# Editing a minibinder against a GNAT family acetyltransferase

The target is an acetyltransferase (GNAT) family protein from Betaproteobacteria.

Target sequence: MLQWQDWQTAPAALLDALDSGLHAANLAAAPLDEVQALVCSVHDAAGRLLGGALGRSWGQCAELQQLWVCAEQRRQGLGSALLMRFEALAARRGCTQVYLETFSFQAPGLYLRHGYREVSALRGFPQGIVKYLLQRPLDPA

Starting binder, the first reference: MTKKEVFDLFERKLDEKTDGKSESDQYVRRLLAKATDDASRDLALRRLNSHFANTPSIDYRVFFLFEETRDKMKALAQ

Folding the sequences together gives this model.
């Protein structure tokens, strides 16, 4: 007979057991490729950080996780330049696509103008916020 | 260096360069606590690779330290 339990705060032993079981299954099925950080930044002539793109690559897929431009450089094309550099670095590693998640209140238009397509849109967040999964194929480097 | 010494260095660098607050930081420290022989150390690296491939929120301070540790462990296998 199964016994079901619901937790407001789960015990550490339960969390450890679930993590171990999940990762044992994942290791049995996991691809051989190593995950790698993929990071680029842009600076002014004095070495001051103006913006950056942070992500990772795993196999043929690269994920952009953060794209940031300092306030005084926004709307001057620096976000587009960082995105294109991130894509070029991903292609050089052999990635064939870049994907990302972004909320509707962030700047999804930037990615759409760069050829990203909506893979999915998740609704139900507060205030009508939508979460998009966007993807773009990469040309070979 | 031995595999134990590589993992001891990893833990020391985490203590020096991170604050134990991010999800990745906490996960790495939990795995390090369980890595008590060379087989469990090799397993921990495979689990960390899966974690950093799949986690929605990366602490890049921790990710770079993981990459360094992975490189050192690969050098021992040669």
């Amino acid at each position: 007979m199964l016994q079901w339990q619901d937790w407001q705060t789960a015990p550490a032993a339960l969390l450890d057991a679930l993590d171990s079981g999940l990762h044992a299954a994942n290791l049995a099925a996991a691809p051989l490729d190593e995950v790698q950080a993929l990071v680029c930044s842009v600076h002014d002539a004095a070495g001051r950080l103006l913006g950056g793109a942070l992500g990772r690559s795993w196999g043929q897929c690269a994920e952009l996780q953060q794209l940031w431009v300092c306030a005084e450089q926004r709307r001057q094309g620096l976000g587009s330049a960082l995105l294109m550099r991130f894509e070029a670095l991903a292609a050089r590693r052999g990635c064939t696509q870049v994907y990302l998640e972004t909320f509707s209140f962030q700047a999804p238009g930037l990615y759409l103008r760069h050829g990203y397509r909506e893979v999915s849109a998740l609704r139900g967040f507060p205030q009508g916020i939508v979460k998009y999964l966007l993807q773009r194929p990469l040309d070979p480097a | 260096m031995t595999k134990k010494e590589v993992f001891d260095l990893f833990e020391r660098k985490l203590d020096e360069k991170t604050d134990g607050k991010s999800e990745s930081d906490q996960y790495v420290r939990r795995l390090l606590a369980k890595a008590t022989d060379d087989a469990s150390r090799d397993l921990a690296l495979r689990r960390l690779n899966s974690h950093f491939a799949n986690t929605p929120s990366i602490d890049y301070r921790v990710f770079f330290l993981f990459e360094e540790t992975r490189d050192k462990m690969k050098a021992l296998a040669q």

All structures here are computed models, and all binding outcomes are predictions drawn from them, not measurements.

## Trial 1: Y60M

Binder Y60, in helix 4, lies against target A37, V39, L54 and G55, and hydrogen-bonds to Q65 and the G55 backbone. Does Y60M improve, impair or maintain binding?

Result: It likely impairs binding severely, and the reference stays. The variant cannot be placed reliably on the target. A flexible methionine probably covers these target strands less well than a flat ring.

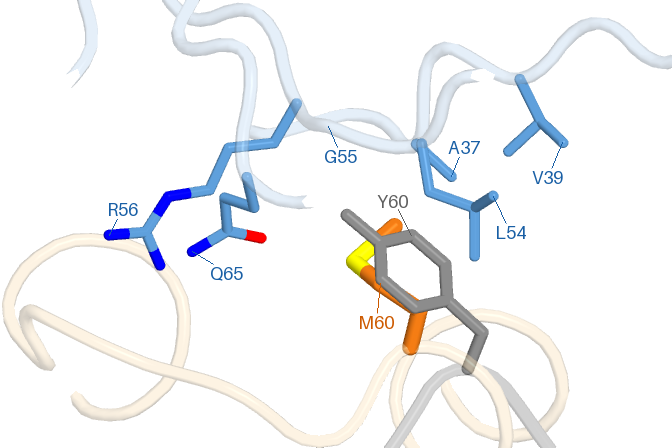
Y60M beside target A37, V39, L54, G55 and Q65, with the old side chain gray, the new one orange and target residues blue. These views use one predicted model apiece and draw its polar contacts as dashes; the text counts only contacts that most of the models share.

## Trial 2: S50F

Binder S50, in helix 3, only grazes target N26. True or false: S50F changes binding very little?

Result: False; predicted binding improves, and this becomes the reference. F50 rests against target N26 and W58, while binder E67 gains contact with target Q36. The larger hydrophobic side chain probably fills space that serine leaves empty.

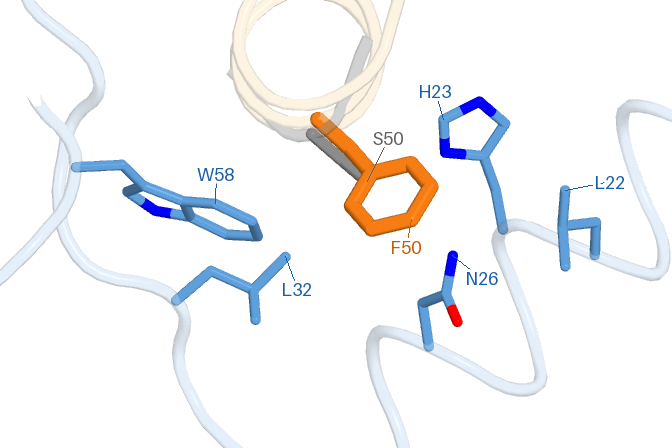
S50F near target H23, N26, L32 and W58.

## Trial 3: R30A and N54T

Binder R30, in helix 2, has no lasting target contact, and N54, in helix 3, brushes target R56 and W58. What are R30A and N54T likely to do to binding?

Result: Likely enhance it, so both enter the reference. Binder A30 stays clear of the target, while T54 settles against target W58. Binder R47 and F50 gain contact with target L27 and A30 respectively, though binder Y27 and K34 let go of target D19 and D16. Threonine's methyl group may suit the tryptophan ring, but neither edit is tested alone.

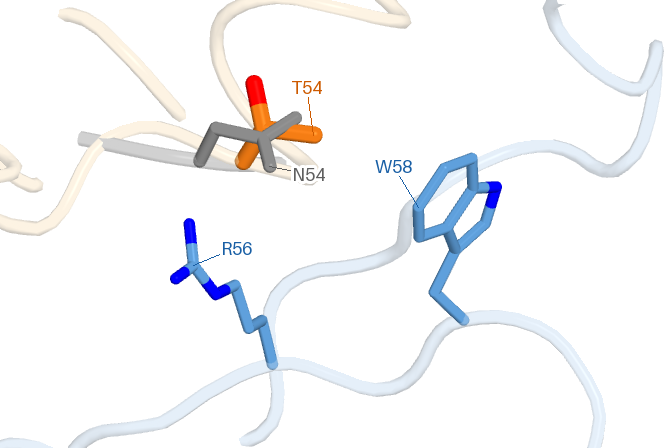
N54T beside target R56 and W58.

## Trial 4: R46L, I58S, Y60M and F64W

Binder R46, in helix 3, touches target L27 and hydrogen-bonds to its backbone, and loop residue I58 meets target R56 and Q65. In helix 4, Y60 and F64 cover the target strands around A37 and V39. What's the call on R46L, I58S, Y60M and F64W: keep, cut or indifferent?

Result: Cut; predicted binding worsens greatly, and no dependable complex emerges. Y60M is very damaging alone and could account for this, leaving the other edits unjudged.

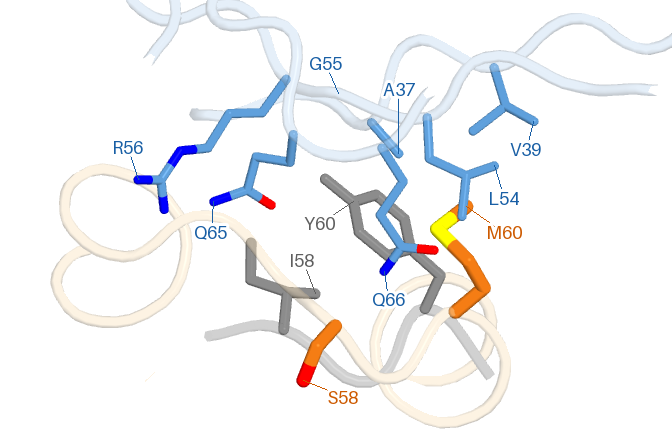
Y60M and I58S, laid onto the reference pose, near target A37, V39, R56 and Q65.

## Trial 5: A30R, R47M, S57K and Y60F

Binder A30 and loop residue S57 have no lasting target contact. R47, in helix 3, forms a salt bridge with target D19 and touches H23 and L27, while binder Y60 hydrogen-bonds to target G55 and Q65. How do A30R, R47M, S57K and Y60F alter recognition of the target?

Result: Modelled recognition improves, and all four enter the reference. The restored R30 takes over the bridge to target D19, and M47 keeps the contacts with H23 and L27. K57 grazes target Q65, to which the binder's I58 backbone now bonds. F60 lies against target L54, G55 and Q65, so the tyrosine hydroxyl appears dispensable. No single edit can be credited.

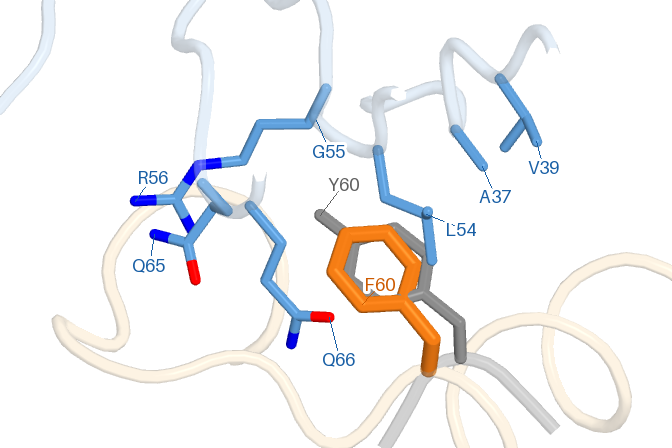
Y60F among target A37, V39, L54, G55 and Q65.

## Trial 6: P56Q and F63D

The backbone of binder loop residue P56 hydrogen-bonds to target Q65, and F63, in helix 4, covers target V35, Q36 and A37. Do P56Q and F63D improve, impair or maintain binding?

Result: They likely impair it severely, and both are dropped. The binder's position becomes uncertain. Burying a charge against valine and alanine is probably costly, and losing proline may loosen the loop, but these effects are not separated.

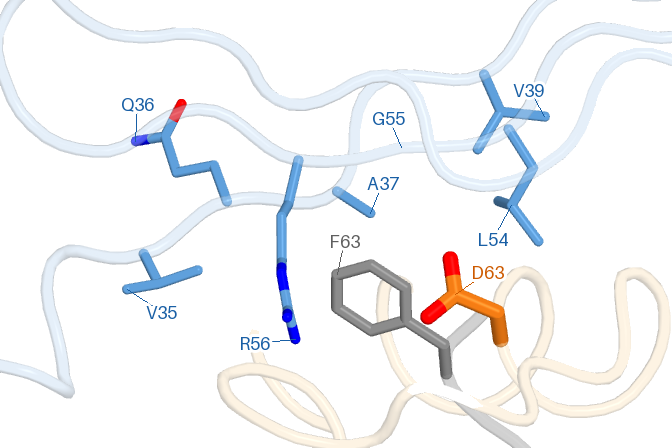
F63D beside target V35, Q36 and A37.

## Trial 7: A53L

Binder A53, in helix 3, nestles against target V35 and W58, and its backbone hydrogen-bonds to target R56. True or false: A53L changes binding very little?

Result: False; predicted binding deteriorates, so alanine stays. L53 keeps the same partners, but binder R30 loses its bridge to target D19, and binder L43 and M47 leave target L27. The extra bulk may lever the binder away from the target's helix.

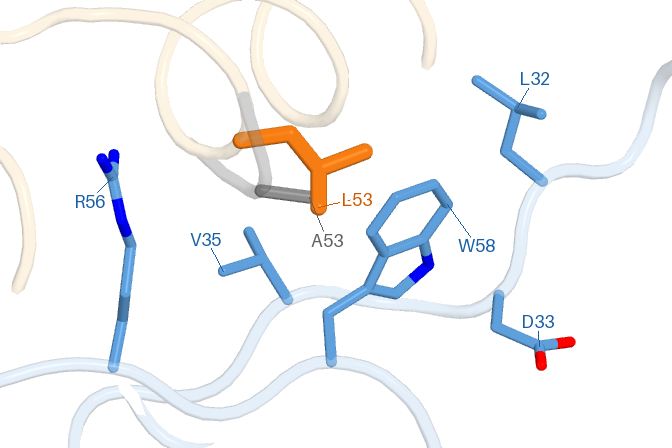
A53L near target V35, R56 and W58.

## Trial 8: L9E, K57N, E67N and R70Q

Binder L9, in helix 1, has no lasting target contact, and K57 grazes target Q65. In helix 4, E67 hydrogen-bonds to the target's A37 backbone, while R70 pairs with target E34 and bonds to the V35 backbone. What are L9E, K57N, E67N and R70Q likely to do to binding?

Result: Likely diminish it, and none is kept. E9 and N57 make no stable contact. N67 bonds to the target's V35 and A37 backbone, and Q70 bonds to target Q36 and touches E34 without a salt bridge. Binder D71 now sits near the like-charged E34, and the binder loop loses backbone bonds to target Q65. Either change could contribute.

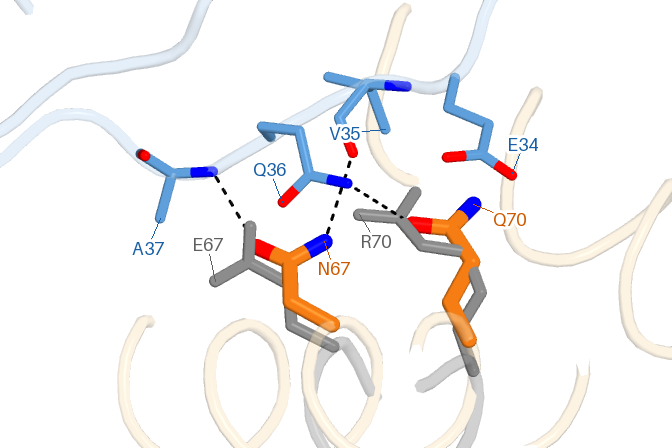
E67N and R70Q along target E34, V35, Q36 and A37.

## Trial 9: N49Q and R70Q

Binder N49, in helix 3, hydrogen-bonds to the target's loop backbone at D33 and V35, and binder R70 pairs with E34 between them. What's the call on N49Q and R70Q: keep, cut or indifferent?

Result: Cut; predicted binding worsens greatly. Q49 bonds to target D33 and touches E34 but loses the V35 bond. Q70 hardly reaches E34, and binder K74 no longer rests against it. The pair probably loosens the hold on this loop from two sides.

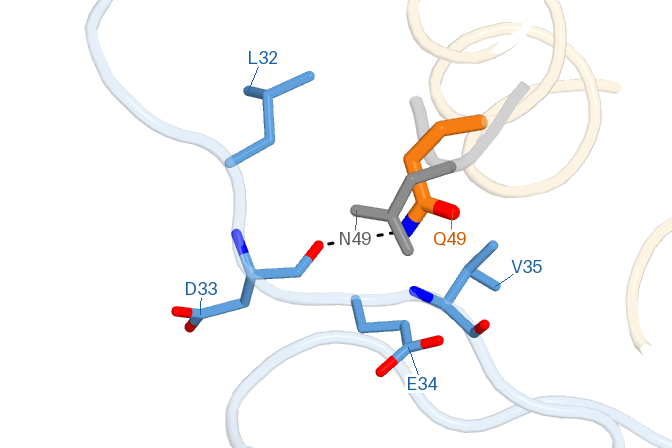
N49Q beside target L32, D33, E34 and V35.

## Trial 10: N49Q

Binder N49 bonds to the target's D33 and V35 backbone through its short amide side chain. How does N49Q alone alter recognition?

Result: Modelled recognition worsens, though less than with R70Q added, and N49 stays. Q49 keeps both bonds and touches target E34 and V35. However, binder F50 leaves target W58, and binder A53 loses its bond to target R56. Accommodating the longer amide may displace helix 3.

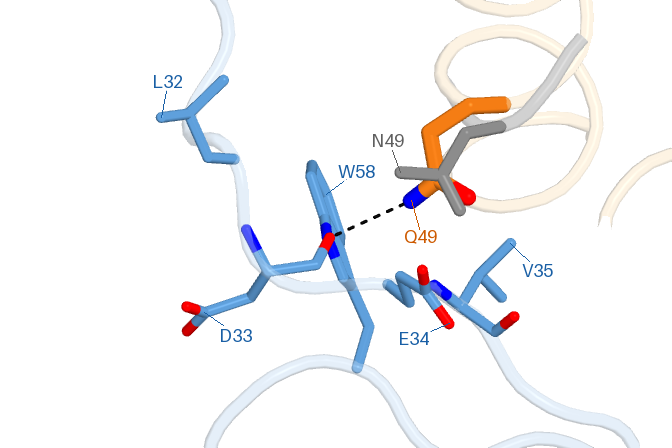
N49Q near target D33, E34, V35 and W58.

## Trial 11: M47R and N49Y

Binder M47 lies against target H23 and L27, and binder N49 bonds to the target's loop backbone. Do M47R and N49Y improve, impair or maintain binding?

Result: They likely impair it severely, and the reference stands. R47 bonds to target S20 and bridges to D19 in place of binder R30. Y49 touches target L32 and D33 without the backbone bonds. Earlier references tolerate R47, so suspicion falls on the bulky tyrosine, though it is not tested alone.

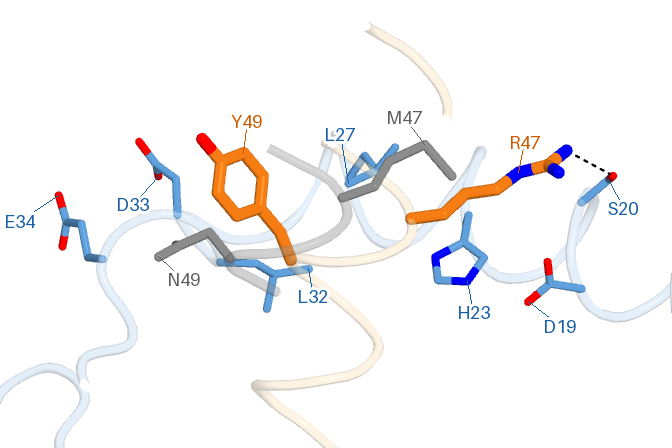
M47R and N49Y near target D19, S20, H23, L32 and D33.

## Trial 12: F50L

Binder F50 sits among target N26, A30 and W58. True or false: F50L changes binding very little?

Result: True; predicted binding is about the same, and the reference keeps F50. L50 reaches the same target residues, suggesting that this site needs hydrophobic bulk but not necessarily a ring.

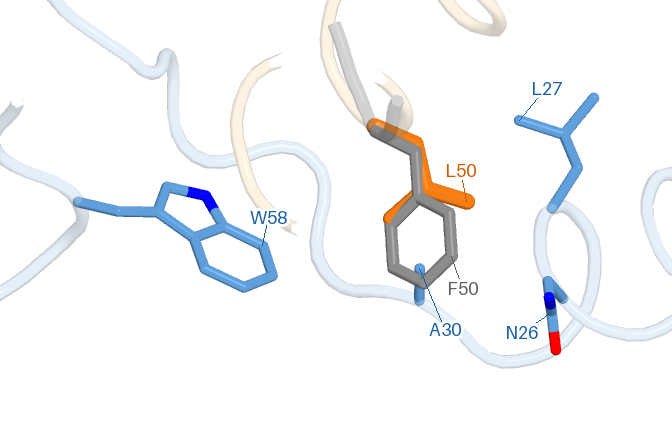
F50L among target N26, L27, A30 and W58.

## Trial 13: K74R

Binder K74, in helix 4, rests against target E34 and forms a salt bridge with it. What's K74R likely to do to binding?

Result: Likely little or nothing, so K74 stays. R74 loses the close packing but keeps the salt bridge, so either positive side chain seems to serve.

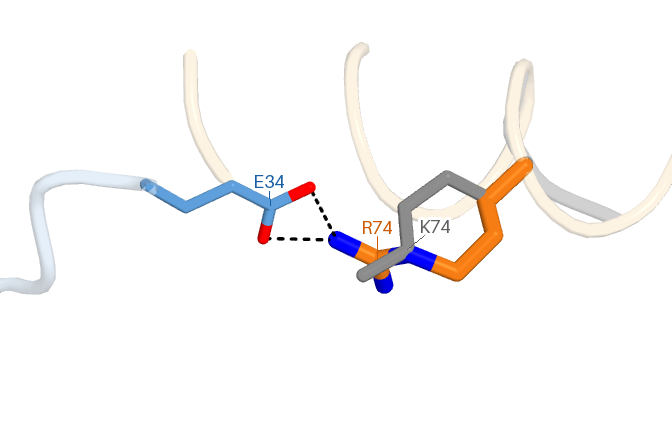
K74R beside target E34.

## Trial 14: R70Q

Binder R70 lies along target E34, pairs with its charge and bonds to the target's V35 backbone. What's the call on R70Q alone: keep, cut or indifferent?

Result: Cut; predicted binding worsens. Q70 only brushes target E34, and binder K74 loses its packing there too. Shorter and neutral, glutamine apparently cannot replace arginine's reach and charge.

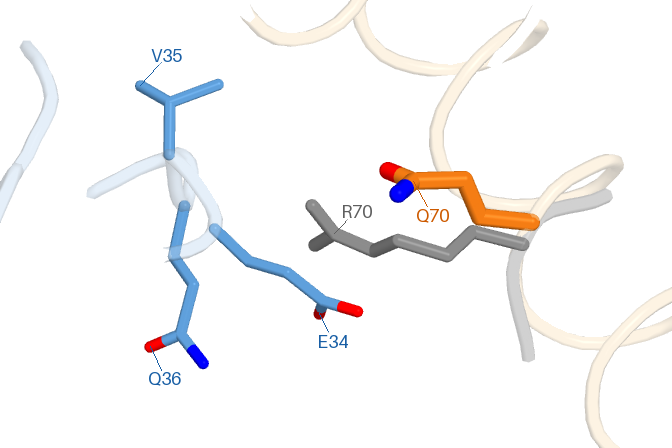
R70Q beside target E34, V35 and Q36.

## Trial 15: R70Q and K72L

Binder R70 holds target E34 and V35, while K72, also in helix 4, has no lasting target contact. How do R70Q and K72L alter recognition?

Result: Modelled recognition worsens greatly, and both are dropped. Neither new residue stays in touch with the target, and binder L43, N49 and F50 lose contacts with target L27, D33 and A30 respectively. The loss exceeds that from R70Q alone, implicating K72L, although contacts at position 72 do not explain why.

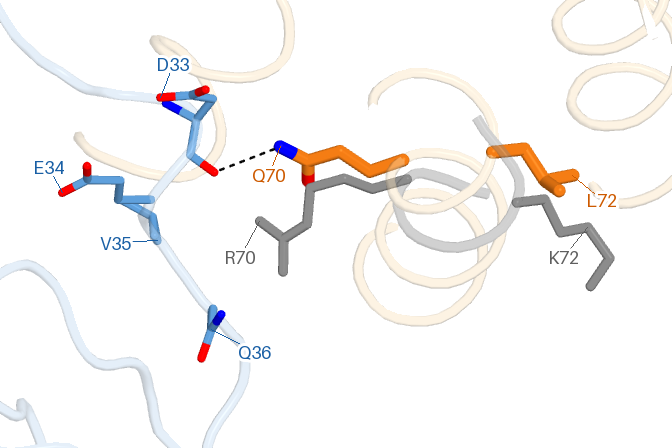
R70Q and K72L with target D33, E34, V35 and Q36.

## Trial 16: R30M, R46Q, F52P and I58L

Binder R30 pairs with target D19, and R46 grazes target L27. The backbone of F52, in helix 3, bonds to target R56, while I58 touches target R56 and Q65 and bonds to the latter. Do R30M, R46Q, F52P and I58L improve, impair or maintain binding?

Result: They likely impair it severely, and none is kept. No convincing bound arrangement appears. Proline may distort helix 3, and methionine cannot form a salt bridge, but the cause is unresolved.

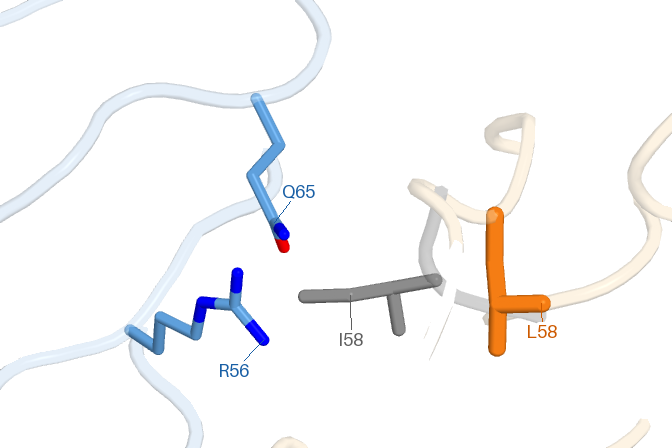
I58L beside target R56 and Q65.

## Trial 17: N49L and E67L

Binder N49 bonds to the target backbone at D33 and V35, and binder E67 does so at A37. True or false: N49L with E67L changes binding very little?

Result: False; predicted binding deteriorates sharply, and the reference stays. L49 merely skims target L32, D33 and V35, and L67 skims V35 and A37. Binder F50 also leaves target W58. Leucine side chains cannot hydrogen-bond, which probably leaves this exposed target backbone short of partners.

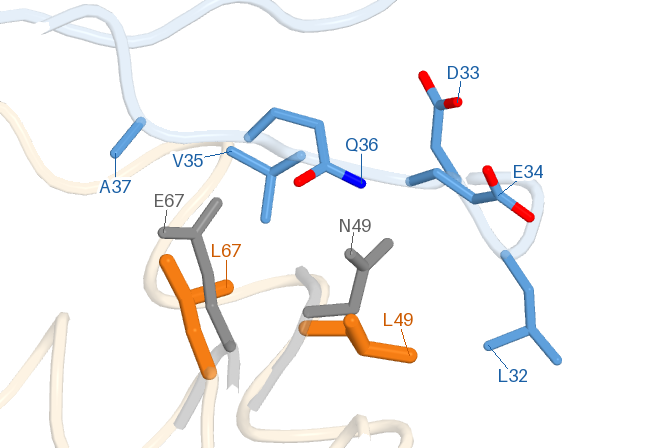
N49L and E67L along target L32 through A37.

## Trial 18: R30V and K57R

Binder R30 forms a salt bridge with target D19, and K57 lightly touches target Q65. What are R30V and K57R likely to do to binding?

Result: Likely diminish it greatly, so both are dropped. V30 makes no stable contact, R57 still only grazes Q65, and helix 3 loses contacts with target L27, A30 and D33. Trial 3 tolerates alanine at position 30, but there binder R47 can pair with D19. With M47 in place, R30 may matter more, though K57R could also contribute.

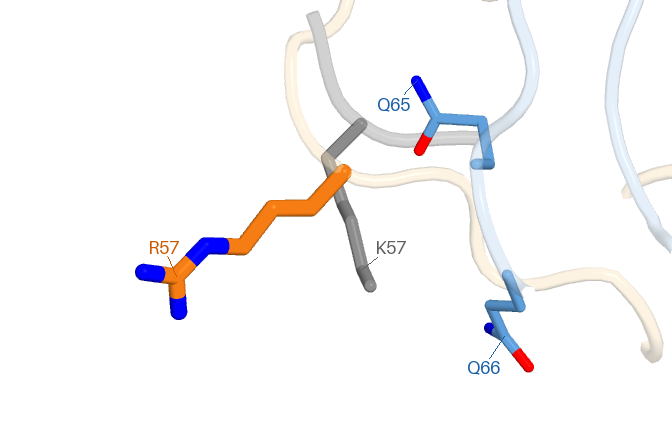
K57R near target Q65 and Q66.

## Trial 19: R30P, F60Y, F63R and R70G

Binder R30 and R70 pair with target D19 and E34 respectively. F60 covers target L54, G55 and Q65, and F63 covers target V35, Q36 and A37. What's the call on R30P, F60Y, F63R and R70G: keep, cut or indifferent?

Result: Cut; predicted binding worsens greatly, with no trustworthy placement of the binder. Earlier references accommodate Y60, so the other edits are likelier causes. They remove salt-bridging arginines, put proline and glycine into helices, and bring a charge to a largely nonpolar patch.

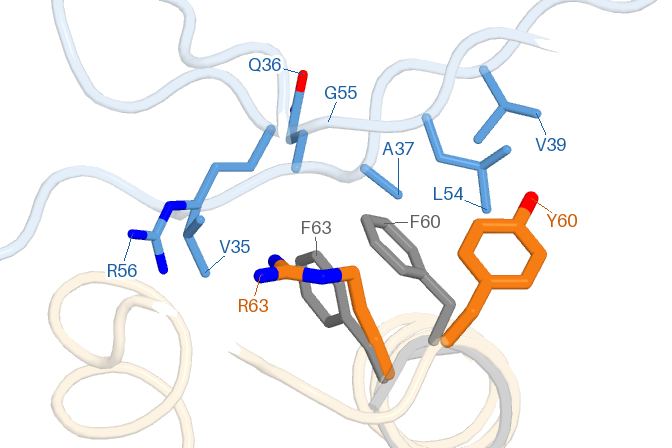
F60Y and F63R, laid onto the reference pose, near target V35, A37, L54 and G55.

## Which design comes out best?

The trial 5 design ranks highest, with predicted binding far better than the start. It carries R47M, S50F, N54T, S57K and Y60F, with position 30 back to arginine.

Final sequence: MTKKEVFDLFERKLDEKTDGKSESDQYVRRLLAKATDDASRDLALRMLNFHFATTPKIDFRVFFLFEETRDKMKALAQ

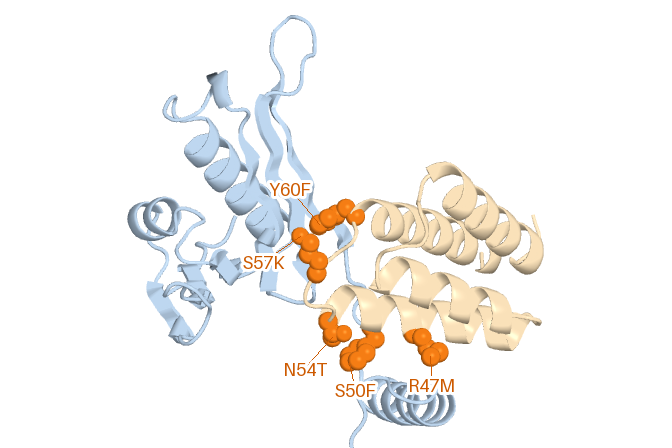
The final complex, with the target pale blue, the binder pale orange and side chains that differ from the start as orange spheres.

## What does this target want from a binder?

The predictions favor hydrophobic cover for the target's strands, supplied by an aromatic ring at binder position 60 alongside I58, F63 and F64. Nearby, the binder's backbone bonds to target R56 and Q65. Around target W58, they favor phenylalanine or leucine at binder position 50 and a small alanine at 53. Binder T54 and M47 also fit, though each arrives with other edits.

Along the target's D33 to A37 stretch, the predictions favor polar binder residues: a short amide at 49, a hydrogen-bonding side chain such as glutamate at 67, arginine at 70, and lysine or arginine at 74. Target D19 appears to want a positive partner too, here binder R30.

They disfavor methionine at binder position 60, extra bulk at 49 or 53, and loss of the charge at 70. Combined edits also caution against a charge at 63, leucines facing the exposed target backbone, and proline in the contacting helices.